The target is the type 1 fimbrial protein from Enterobacterales.

Target sequence: MNIHAIRLAPLSAFCLSALASVMAWGDVPSNLTDATVTFHVQVVSSPCHFQDNTEIIVEMGETSTRTLQTQQYGDWHTFTLGFTECNTDTFQNVAIQFLGTEDTHLPGRLALDSSSGAKGVAIGIYYGNSLVTINNNSAWIPLQVGDNLLPFSARIEKTAEDTLRSGDYTATAHFKLSYL

Starting minibinder sequence: MEELKTEREGYPIRVYRISDNQVGLEAEIDKPKDEVTNRDLGKTMFVGLEVVDEFLRENGLERNFDGVPDIKIIKLSKNKARLDVLVPVKRRQ

Structure prediction before any mutation:
């Protein structure tokens, strides 16, 4: 998995993907192929500081439809939300909310953007082994003074929808932080 | 304790075994600590975890996603920082 090679949608376009050269001739893929999930980072008023307002892009790699039919999910992809100069005098805990469109067939997961070619899958986001339900707060995580680097994991998951279709996909969410 | 030191994509990386349940990752970033961005963290983490995965395969271990990695960034010098990660692992089944 390569998060620094990640860019949004335009790449999915054609996929004529010059890089599809690795691909292309001889076989039409029936897999969910080169795909990305983009998290737009937006921080409201907080006891912490961010150096820059940045996009976090998670490259989700390639997952076959056979894998999704047999084990129901793809590989894990770790990403980090980092913020600095945190003060714990007033608040000692943080919760993260991922804001986006919830999948209608798999509760708590992030739906793919409507421009995606893939169908029948959604993105699960986890802290440890706990699902962070889309549009709801995570469990409270203790803050420490100074730097706080929060590791999350994402994976593609097969939904209850009865049609699984291969293709490229993207998904978009925002972050919201709550303090206690 | 067994370790692996290498350089990957310009990042000096050290991976070392702490226990049967935990592996350490140290990855150097050629920037002052206060200039490290979320993008730098993402790239460094990705490259570092690839090296961790190599180390785990050679040692009969795999990532344990039931646990939450402990991540810190420290100042090494005026112009260098280091990403320190404690990675949960388990025996490969």
């Amino acid at each position: 998995m390569n998060i620094h090679a990640i860019r949004l949608a335009p790449l999915s376009a054609f996929c004529l993907s010059a890089l599809a050269s690795v691909m292309a001739w001889g076989d039409v893929p029936s897999n969910l192929t080169d795909a990305t999930v983009t998290f737009h980072v937006q921080v409201v008023s907080s006891p912490c500081h961010f150096q820059d307002n940045t996009e976090i892009i998670v490259e989700m790699g390639e997952t076959s439809t056979r894998t999704l039919q047999t084990q129901q999910y793809g590989d894990w992809h770790t990403f980090t939300l980092g913020f600095t100069e945190c003060n714990t005098d007033t608040f000692q805990n943080v919760a993260i909310q991922f804001l986006g469109t919830e999948d209608t067939h798999l509760p708590g997961r992030l739906a793919l953007d409507s421009s995606s070619g893939a169908k029948g899958v959604a993105i699960g986001i986890y802290y440890g082994n706990s699902l962070v339900t889309i549009n709801n707060n995570s469990a409270w995580i203790p803050l420490q003074v100074g730097d706080n680097l929060l590791p999350f994991s994402a994976r593609i998951e097969k939904t209850a929808e009865d049609t699984l279709r291969s293709g490229d996909y993207t998904a978009t969410a925002h972050f919201k932080l709550s303090y206690l | 304790m067994e370790e692996l030191k290498t350089e990957r994509e310009g990042y000096p990386i050290r991976v070392y075994r702490i226990s049967d349940n935990q592996v350490g990752l140290e990855a150097e970033i050629d920037k002052p600590k206060d200039e490290v961005t979320n993008r730098d963290l993402g790239k460094t983490m990705f490259v570092g975890l690839e090296v961790v995965d190599e180390f785990l395969r050679e040692n009969g271990l795999e990532r344990n996603f039931d646990g939450v990695p402990d991540i810190k960034i420290i100042k090494l010098s005026k112009n260098k920082a280091r990403l320190d990660v404690l990675v949960p692992v388990k025996r490969r089944q």

Every structure and binding outcome here comes from computation, not measurement.

## Mutant 1: p.Ile73Lys

Predicted binding of the p.Ile73Lys mutant is severely impaired relative to the starting design, which is the template until a mutant improves on it. Ile73, on binder strand 5, rests against target Leu149, whereas the lysine mutant cannot be placed reliably on the target. A charged group is probably a poor partner for this hydrophobic strand residue. Ile73 stays.

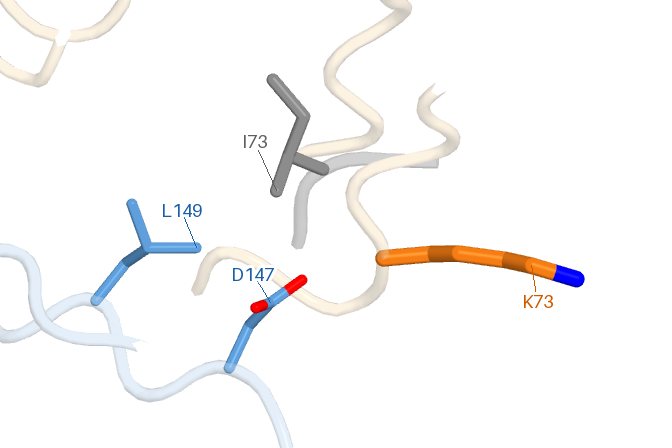
The p.Ile73Lys mutant is laid onto the template's pose, with the old side chain in gray, the new one in orange, and target Asp147 and Leu149 in blue. Throughout, dashed lines are the polar contacts of just the one model drawn; the text goes by what most predictions agree on, which may be fewer bonds.

## Mutant 2: p.Arg63Tyr

The computed effect of p.Arg63Tyr on binding is strongly detrimental. Arg63, on binder strand 4, hydrogen-bonds to target Thr78, and with tyrosine there is no trustworthy model of the complex. Tyrosine can also form hydrogen bonds, but its rigid ring may be unable to put a donor where the flexible arginine does. The template keeps Arg63.

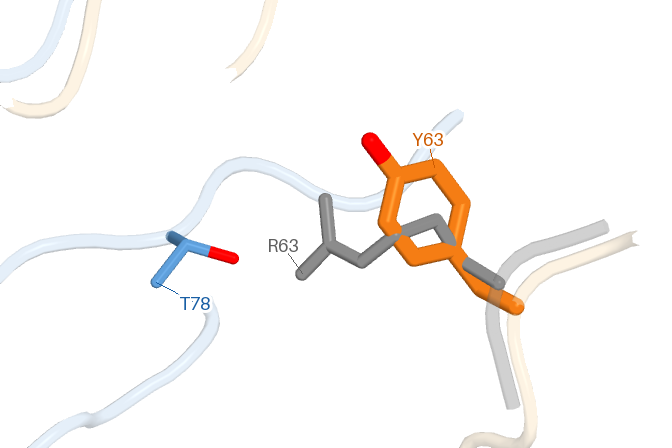
The p.Arg63Tyr mutant is overlaid on the template's pose beside target Thr78.

## Mutant 3: p.Phe65Asn

With p.Phe65Asn, the binder is expected to bind about as tightly as the template. Phe65 lies in a binder loop against target Trp76. Asparagine keeps that contact, and its backbone forms a hydrogen bond with the backbone of target Asn129. An aromatic ring thus seems dispensable here, although the new bond may be making up for the smaller nonpolar surface. The mutation is not carried forward.

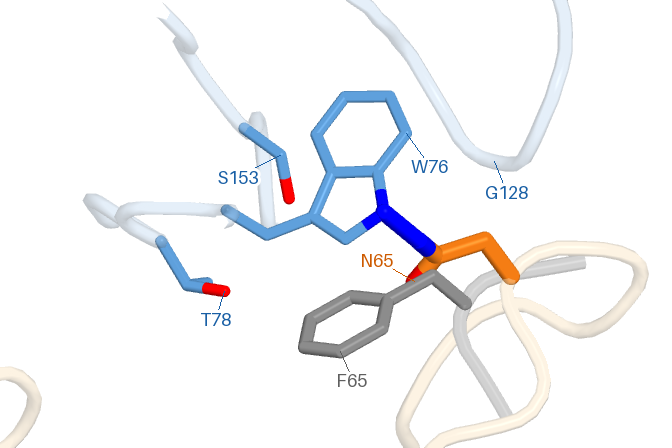
The p.Phe65Asn site is shown with target Trp76, Thr78, Gly128 and Ser153.

## Mutant 4: p.Asp66Gln

With p.Asp66Gln, modelled binding comes out about equal to the template's. In the same binder loop, Asp66 only grazes target Asn129, while the longer, neutral glutamine settles against it. Elsewhere, a backbone hydrogen bond from binder Val36 to target Gln51 disappears, so the gain and loss may cancel. Asp66 is retained.

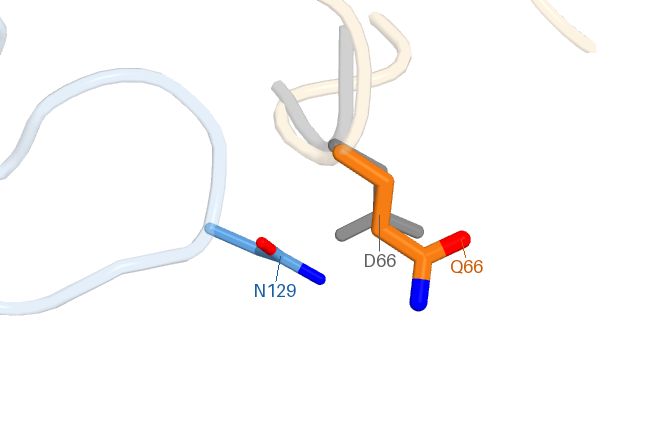
The p.Asp66Gln site is shown next to target Asn129.

## Mutant 5: p.Ile71Met

In a word, the prediction for p.Ile71Met is neutral. Ile71, on binder strand 5, sits against target Leu149 and Pro151. Methionine preserves both contacts and also reaches target Thr80. Either hydrophobic side chain appears to cover this patch adequately, and the extra reach brings no evident benefit. The template is unchanged.

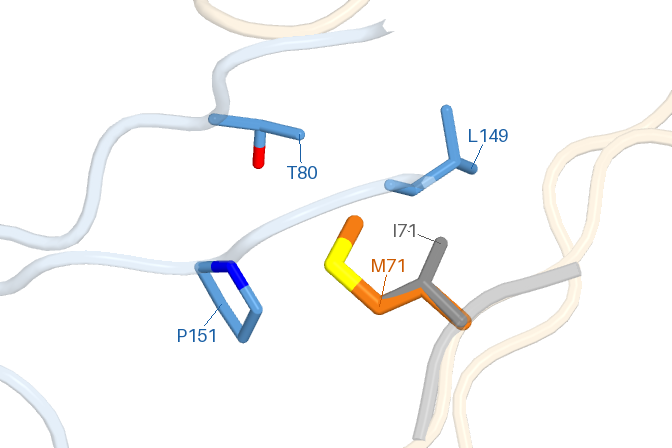
Target Thr80, Leu149 and Pro151 are drawn around p.Ile71Met.

## Mutant 6: p.Glu35Gln

Predicted binding by the p.Glu35Gln mutant resembles that of the template. Glu35, in a binder loop, has no consistent contact with the target, and glutamine only brushes target Gln51. Removing the charge probably matters little so near the edge of the interface. Glu35 stays.

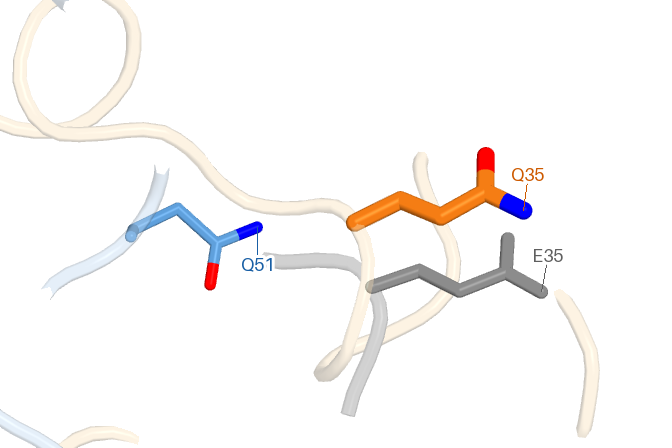
The p.Glu35Gln site appears with target Gln51.

## Mutant 7: p.Arg63Pro

In modelled binding, the p.Arg63Pro mutant is impaired. The template's arginine hydrogen-bonds to target Thr78, but the mutant has no dependable bound position. Proline offers no hydrogen-bond donor and may also distort binder strand 4. Together with the tyrosine result, this suggests that arginine's reach and polar tip matter in this template, and it is kept.

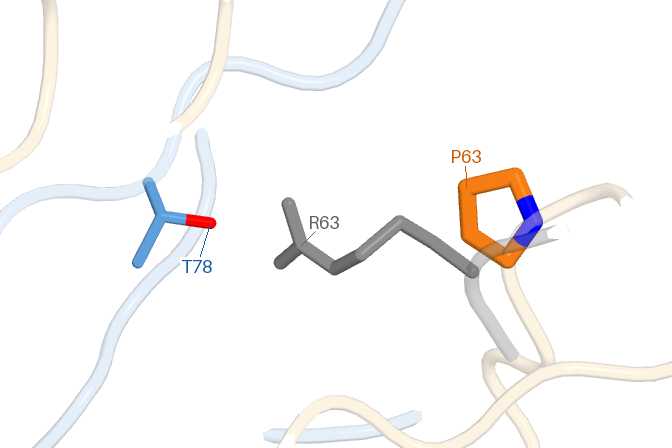
The p.Arg63Pro site is shown with target Thr78.

## Mutant 8: p.Leu49Val

The predicted effect of p.Leu49Val on binding is neutral. Leu49, on binder helix 1, leans on target Thr78, which the shorter valine scarcely reaches. Meanwhile, a salt bridge appears between binder Lys43 and target Glu59. Either the leucine contact contributes little or the salt bridge offsets its weakening, and this mutant cannot distinguish the two. Leu49 remains.

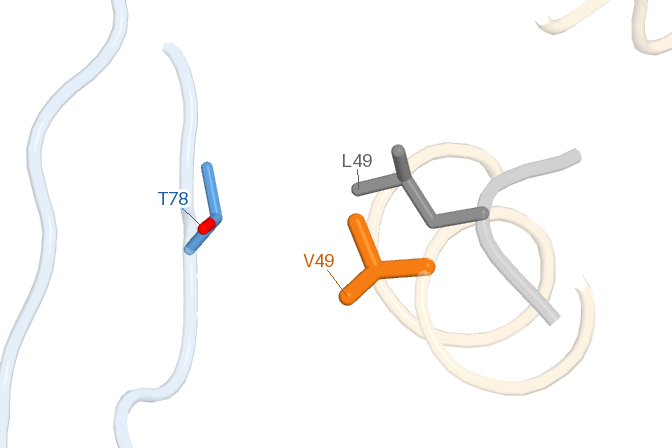
Target Thr78 is drawn beside p.Leu49Val.

## Mutant 9: p.Lys72Gly

With p.Lys72Gly, the binder is expected to bind less tightly. Lys72, on binder strand 5, makes only glancing contact with target Leu149, yet the glycine mutant cannot be positioned with any certainty. So faint a contact does not explain the loss. Glycine may loosen the strand that presents the binder's Ile71 and Ile73 to the target. The mutation is dropped.

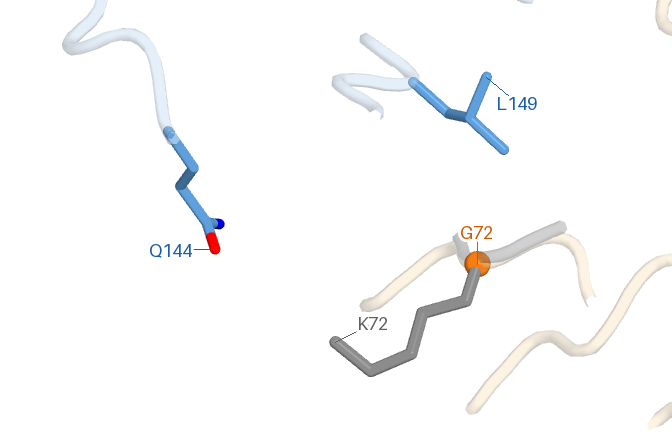
The p.Lys72Gly site is shown with target Gln144 and Leu149.

## Mutant 10: p.Pro69Ser

With p.Pro69Ser, computed binding comes out weaker than the template's. Pro69, in a binder loop, nestles against target Pro151, whereas serine leaves the bound arrangement uncertain. Proline supplies both a nonpolar ring and a constrained backbone, and losing either could account for the result. Pro69 is kept.

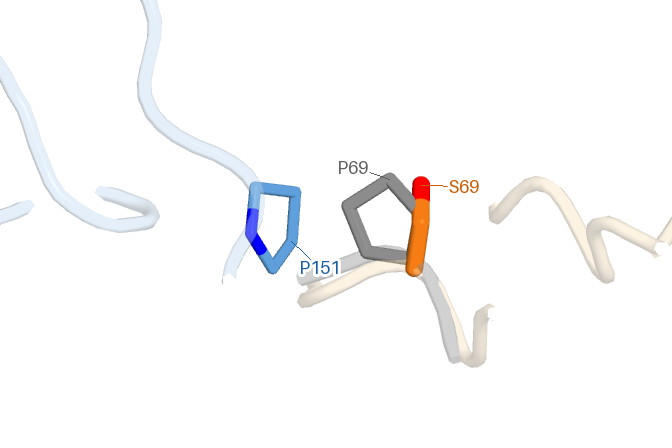
The p.Pro69Ser site appears beside target Pro151.

## Mutant 11: p.Gly42Thr

Summed up in a word, predicted binding with p.Gly42Thr is better. Gly42, on binder helix 1, makes no lasting contact with the target. Threonine fits against target Phe79 and hydrogen-bonds to the backbone of target Thr80, while binder Leu41 gains a contact with that same Thr80. With both a methyl and a hydroxyl group, threonine seems well suited to a strand that offers nonpolar surface beside an available backbone group. This mutant becomes the template.

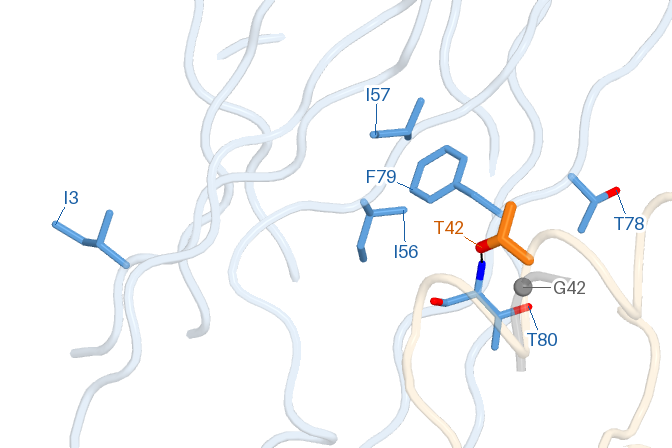
The p.Gly42Thr site is shown with target residues including Thr78, Phe79 and Thr80.

## Mutant 12: p.Arg39Gly

Modelled binding by the p.Arg39Gly mutant is much like that of the new template. Arg39, on binder helix 1, skims target Glu55 and Ile57, and glycine has only a marginal contact with target Asn53. Despite the nearby acid, the arginine forms no salt bridge, which may be why it can be removed at no clear cost. The template keeps Arg39.

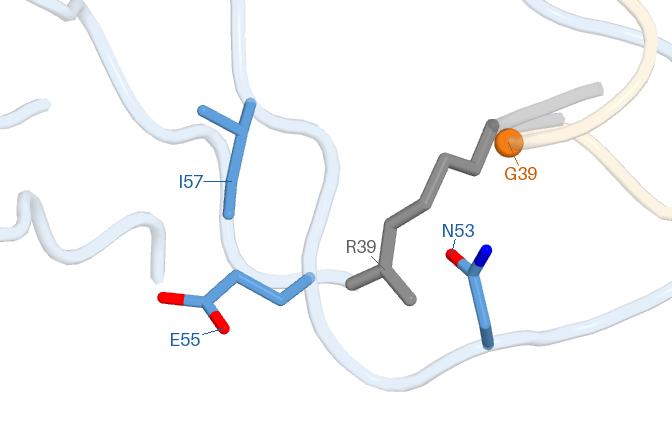
Target Asn53, Glu55 and Ile57 are drawn around p.Arg39Gly.

## Mutant 13: p.Phe65Met

Predicted binding of the p.Phe65Met mutant is improved. In the current template, binder Phe65 both lies against target Trp76 and shares a backbone-to-backbone hydrogen bond with target Asn129. Methionine does the same, so the contacts do not explain the gain. A flexible nonpolar chain may fit the tryptophan more closely than either a rigid ring or the short, polar asparagine, though asparagine was tried in an earlier template. Met65 is carried forward.

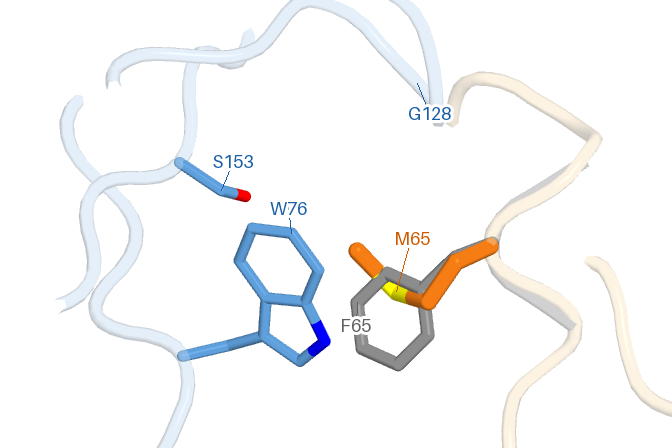
The p.Phe65Met site is shown with target Trp76, Gly128 and Ser153.

## Mutant 14: p.Phe46Asn

The computed effect of p.Phe46Asn on binding is favorable. For all its bulk, Phe46 on binder helix 1 has no stable contact with the target. Asparagine sits against target Thr78 and hydrogen-bonds to its backbone. As at binder position 42, the benefit plausibly comes from a compact polar side chain pairing with the main chain of this target strand, which a phenyl ring is not equipped to do. Asn46 joins the template.

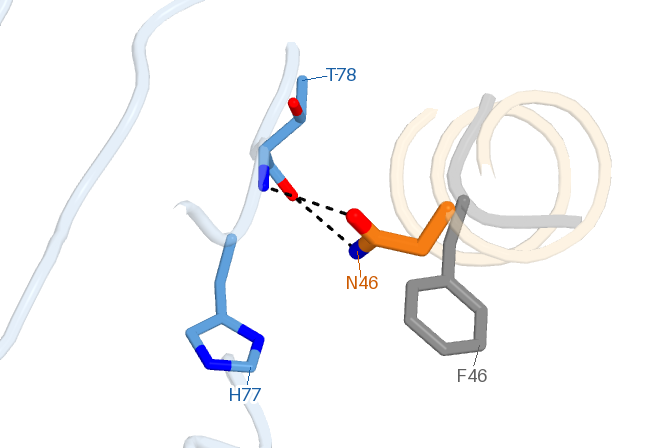
The p.Phe46Asn site appears with target His77 and Thr78.

## Mutant 15: p.Val68Met

With p.Val68Met, the binder is expected to hold the target less tightly. Val68, in a binder loop, contacts target Tyr127 and Pro151. Methionine keeps both and adds target Gly128, and binder Asp34 gains a backbone hydrogen bond to target Gln51. However, the backbone bond between binder Met65 and target Asn129 is lost. The longer side chain may push the loop out of position, costing more than the added contacts return. Val68 stays.

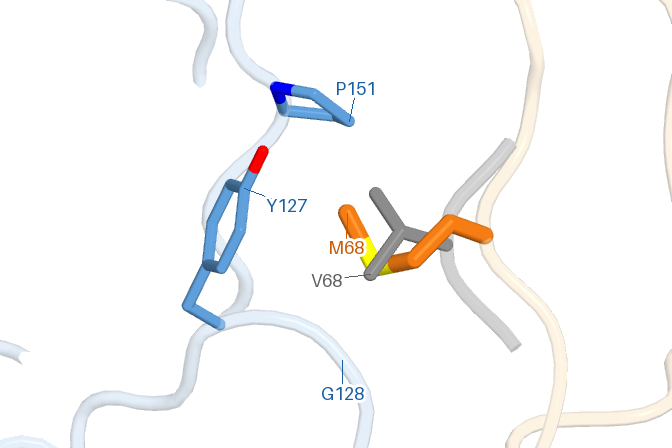
Target Tyr127, Gly128 and Pro151 are drawn around p.Val68Met.

## Mutant 16: p.Lys72Thr

With p.Lys72Thr, predicted binding comes out roughly level with the template's. Both side chains make only slight contact with target Leu149. Threonine is well suited to strands and glycine is not, so the two mutants at this binder position suggest that support for strand 5 matters more than positive charge. Lys72 is retained.

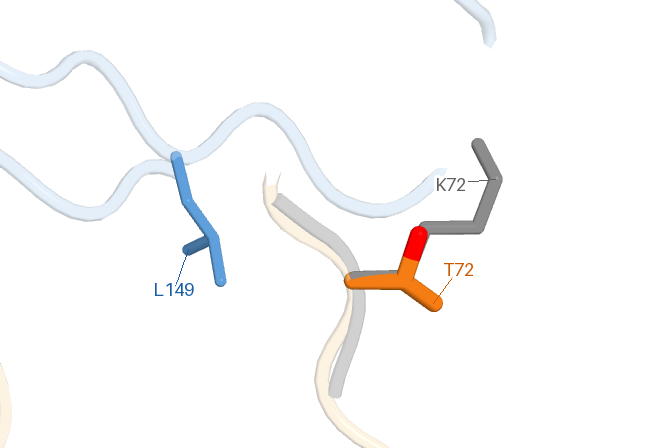
The p.Lys72Thr site is shown beside target Leu149.

## Mutant 17: p.Asp34Val

The one-word verdict on predicted binding with p.Asp34Val is better. Neither residue at this binder loop position keeps a steady contact with the target, but the binder shifts as a whole. Binder Asn38 trades its contact with target Ile56 for packing against target Gly82 and Thr84, and binder Thr42 takes over from neighbouring Leu41 in resting on target Thr80. The salt bridge between binder Lys33 and target Asp147 is lost.

The benefit therefore appears indirect. Replacing an acid with a branched nonpolar residue may reshape the loop and let helix 1 seat differently, though the contacts do not establish the cause. Val34 is carried forward.

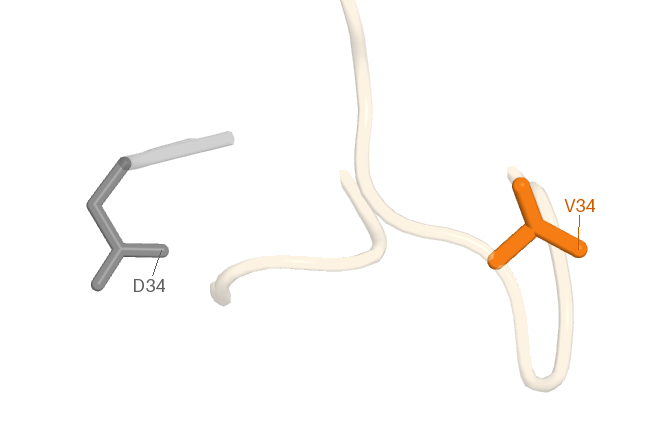
The p.Asp34Val site is shown with the previous binder laid onto the new pose and no target residue near enough to draw.

## The final design

The best design overall combines p.Asp34Val, p.Gly42Thr, p.Phe46Asn and p.Phe65Met. It is predicted to bind far better than the starting design, and its interface is modelled with confidence.

Final sequence: MEELKTEREGYPIRVYRISDNQVGLEAEIDKPKVEVTNRDLTKTMNVGLEVVDEFLRENGLERNMDGVPDIKIIKLSKNKARLDVLVPVKRRQ

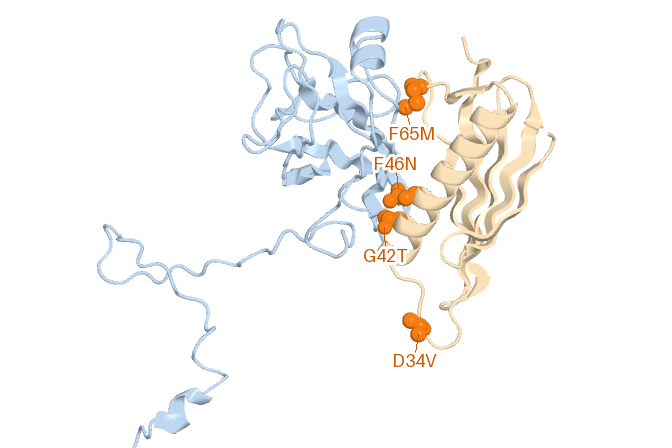
The final complex is shown with the target in pale blue, the binder in pale orange and the side chains that differ from the start as orange spheres.

## What this target wants from a binder

The predictions favor hydrophobic cover over target Leu149 and Pro151. In the final design, binder Leu41, Met45, Ile71, Ile73 and Leu83 gather around the leucine, while binder Val68, Pro69 and Ile71 meet the proline. Beside this patch, binder Lys75 forms a salt bridge with target Asp147, although no mutant tests its value.

Along the target strand from Thr78 to Gly82, they favor compact polar side chains on binder helix 1. In the final pose, binder Asn38 hydrogen-bonds to the backbone of target Gly82. Binder Thr42 rests on target Thr80, and binder Asn46 now hydrogen-bonds to both the backbone and the side chain of that residue.

Against target Trp76, methionine is the preferred residue of those tried at binder position 65, with its backbone paired to target Asn129. Away from direct contact, valine is favored over aspartate at binder position 34.

On the binder, the predictions argue against lysine at 73, serine at 69, glycine at 72 and the longer methionine at 68. They also favor keeping Arg63 over tyrosine or proline, although that evidence comes from the starting design and the residue is not among the final contacts. Simply touching more of the target, as methionine at 71 or glutamine at 66 does, brings no predicted gain.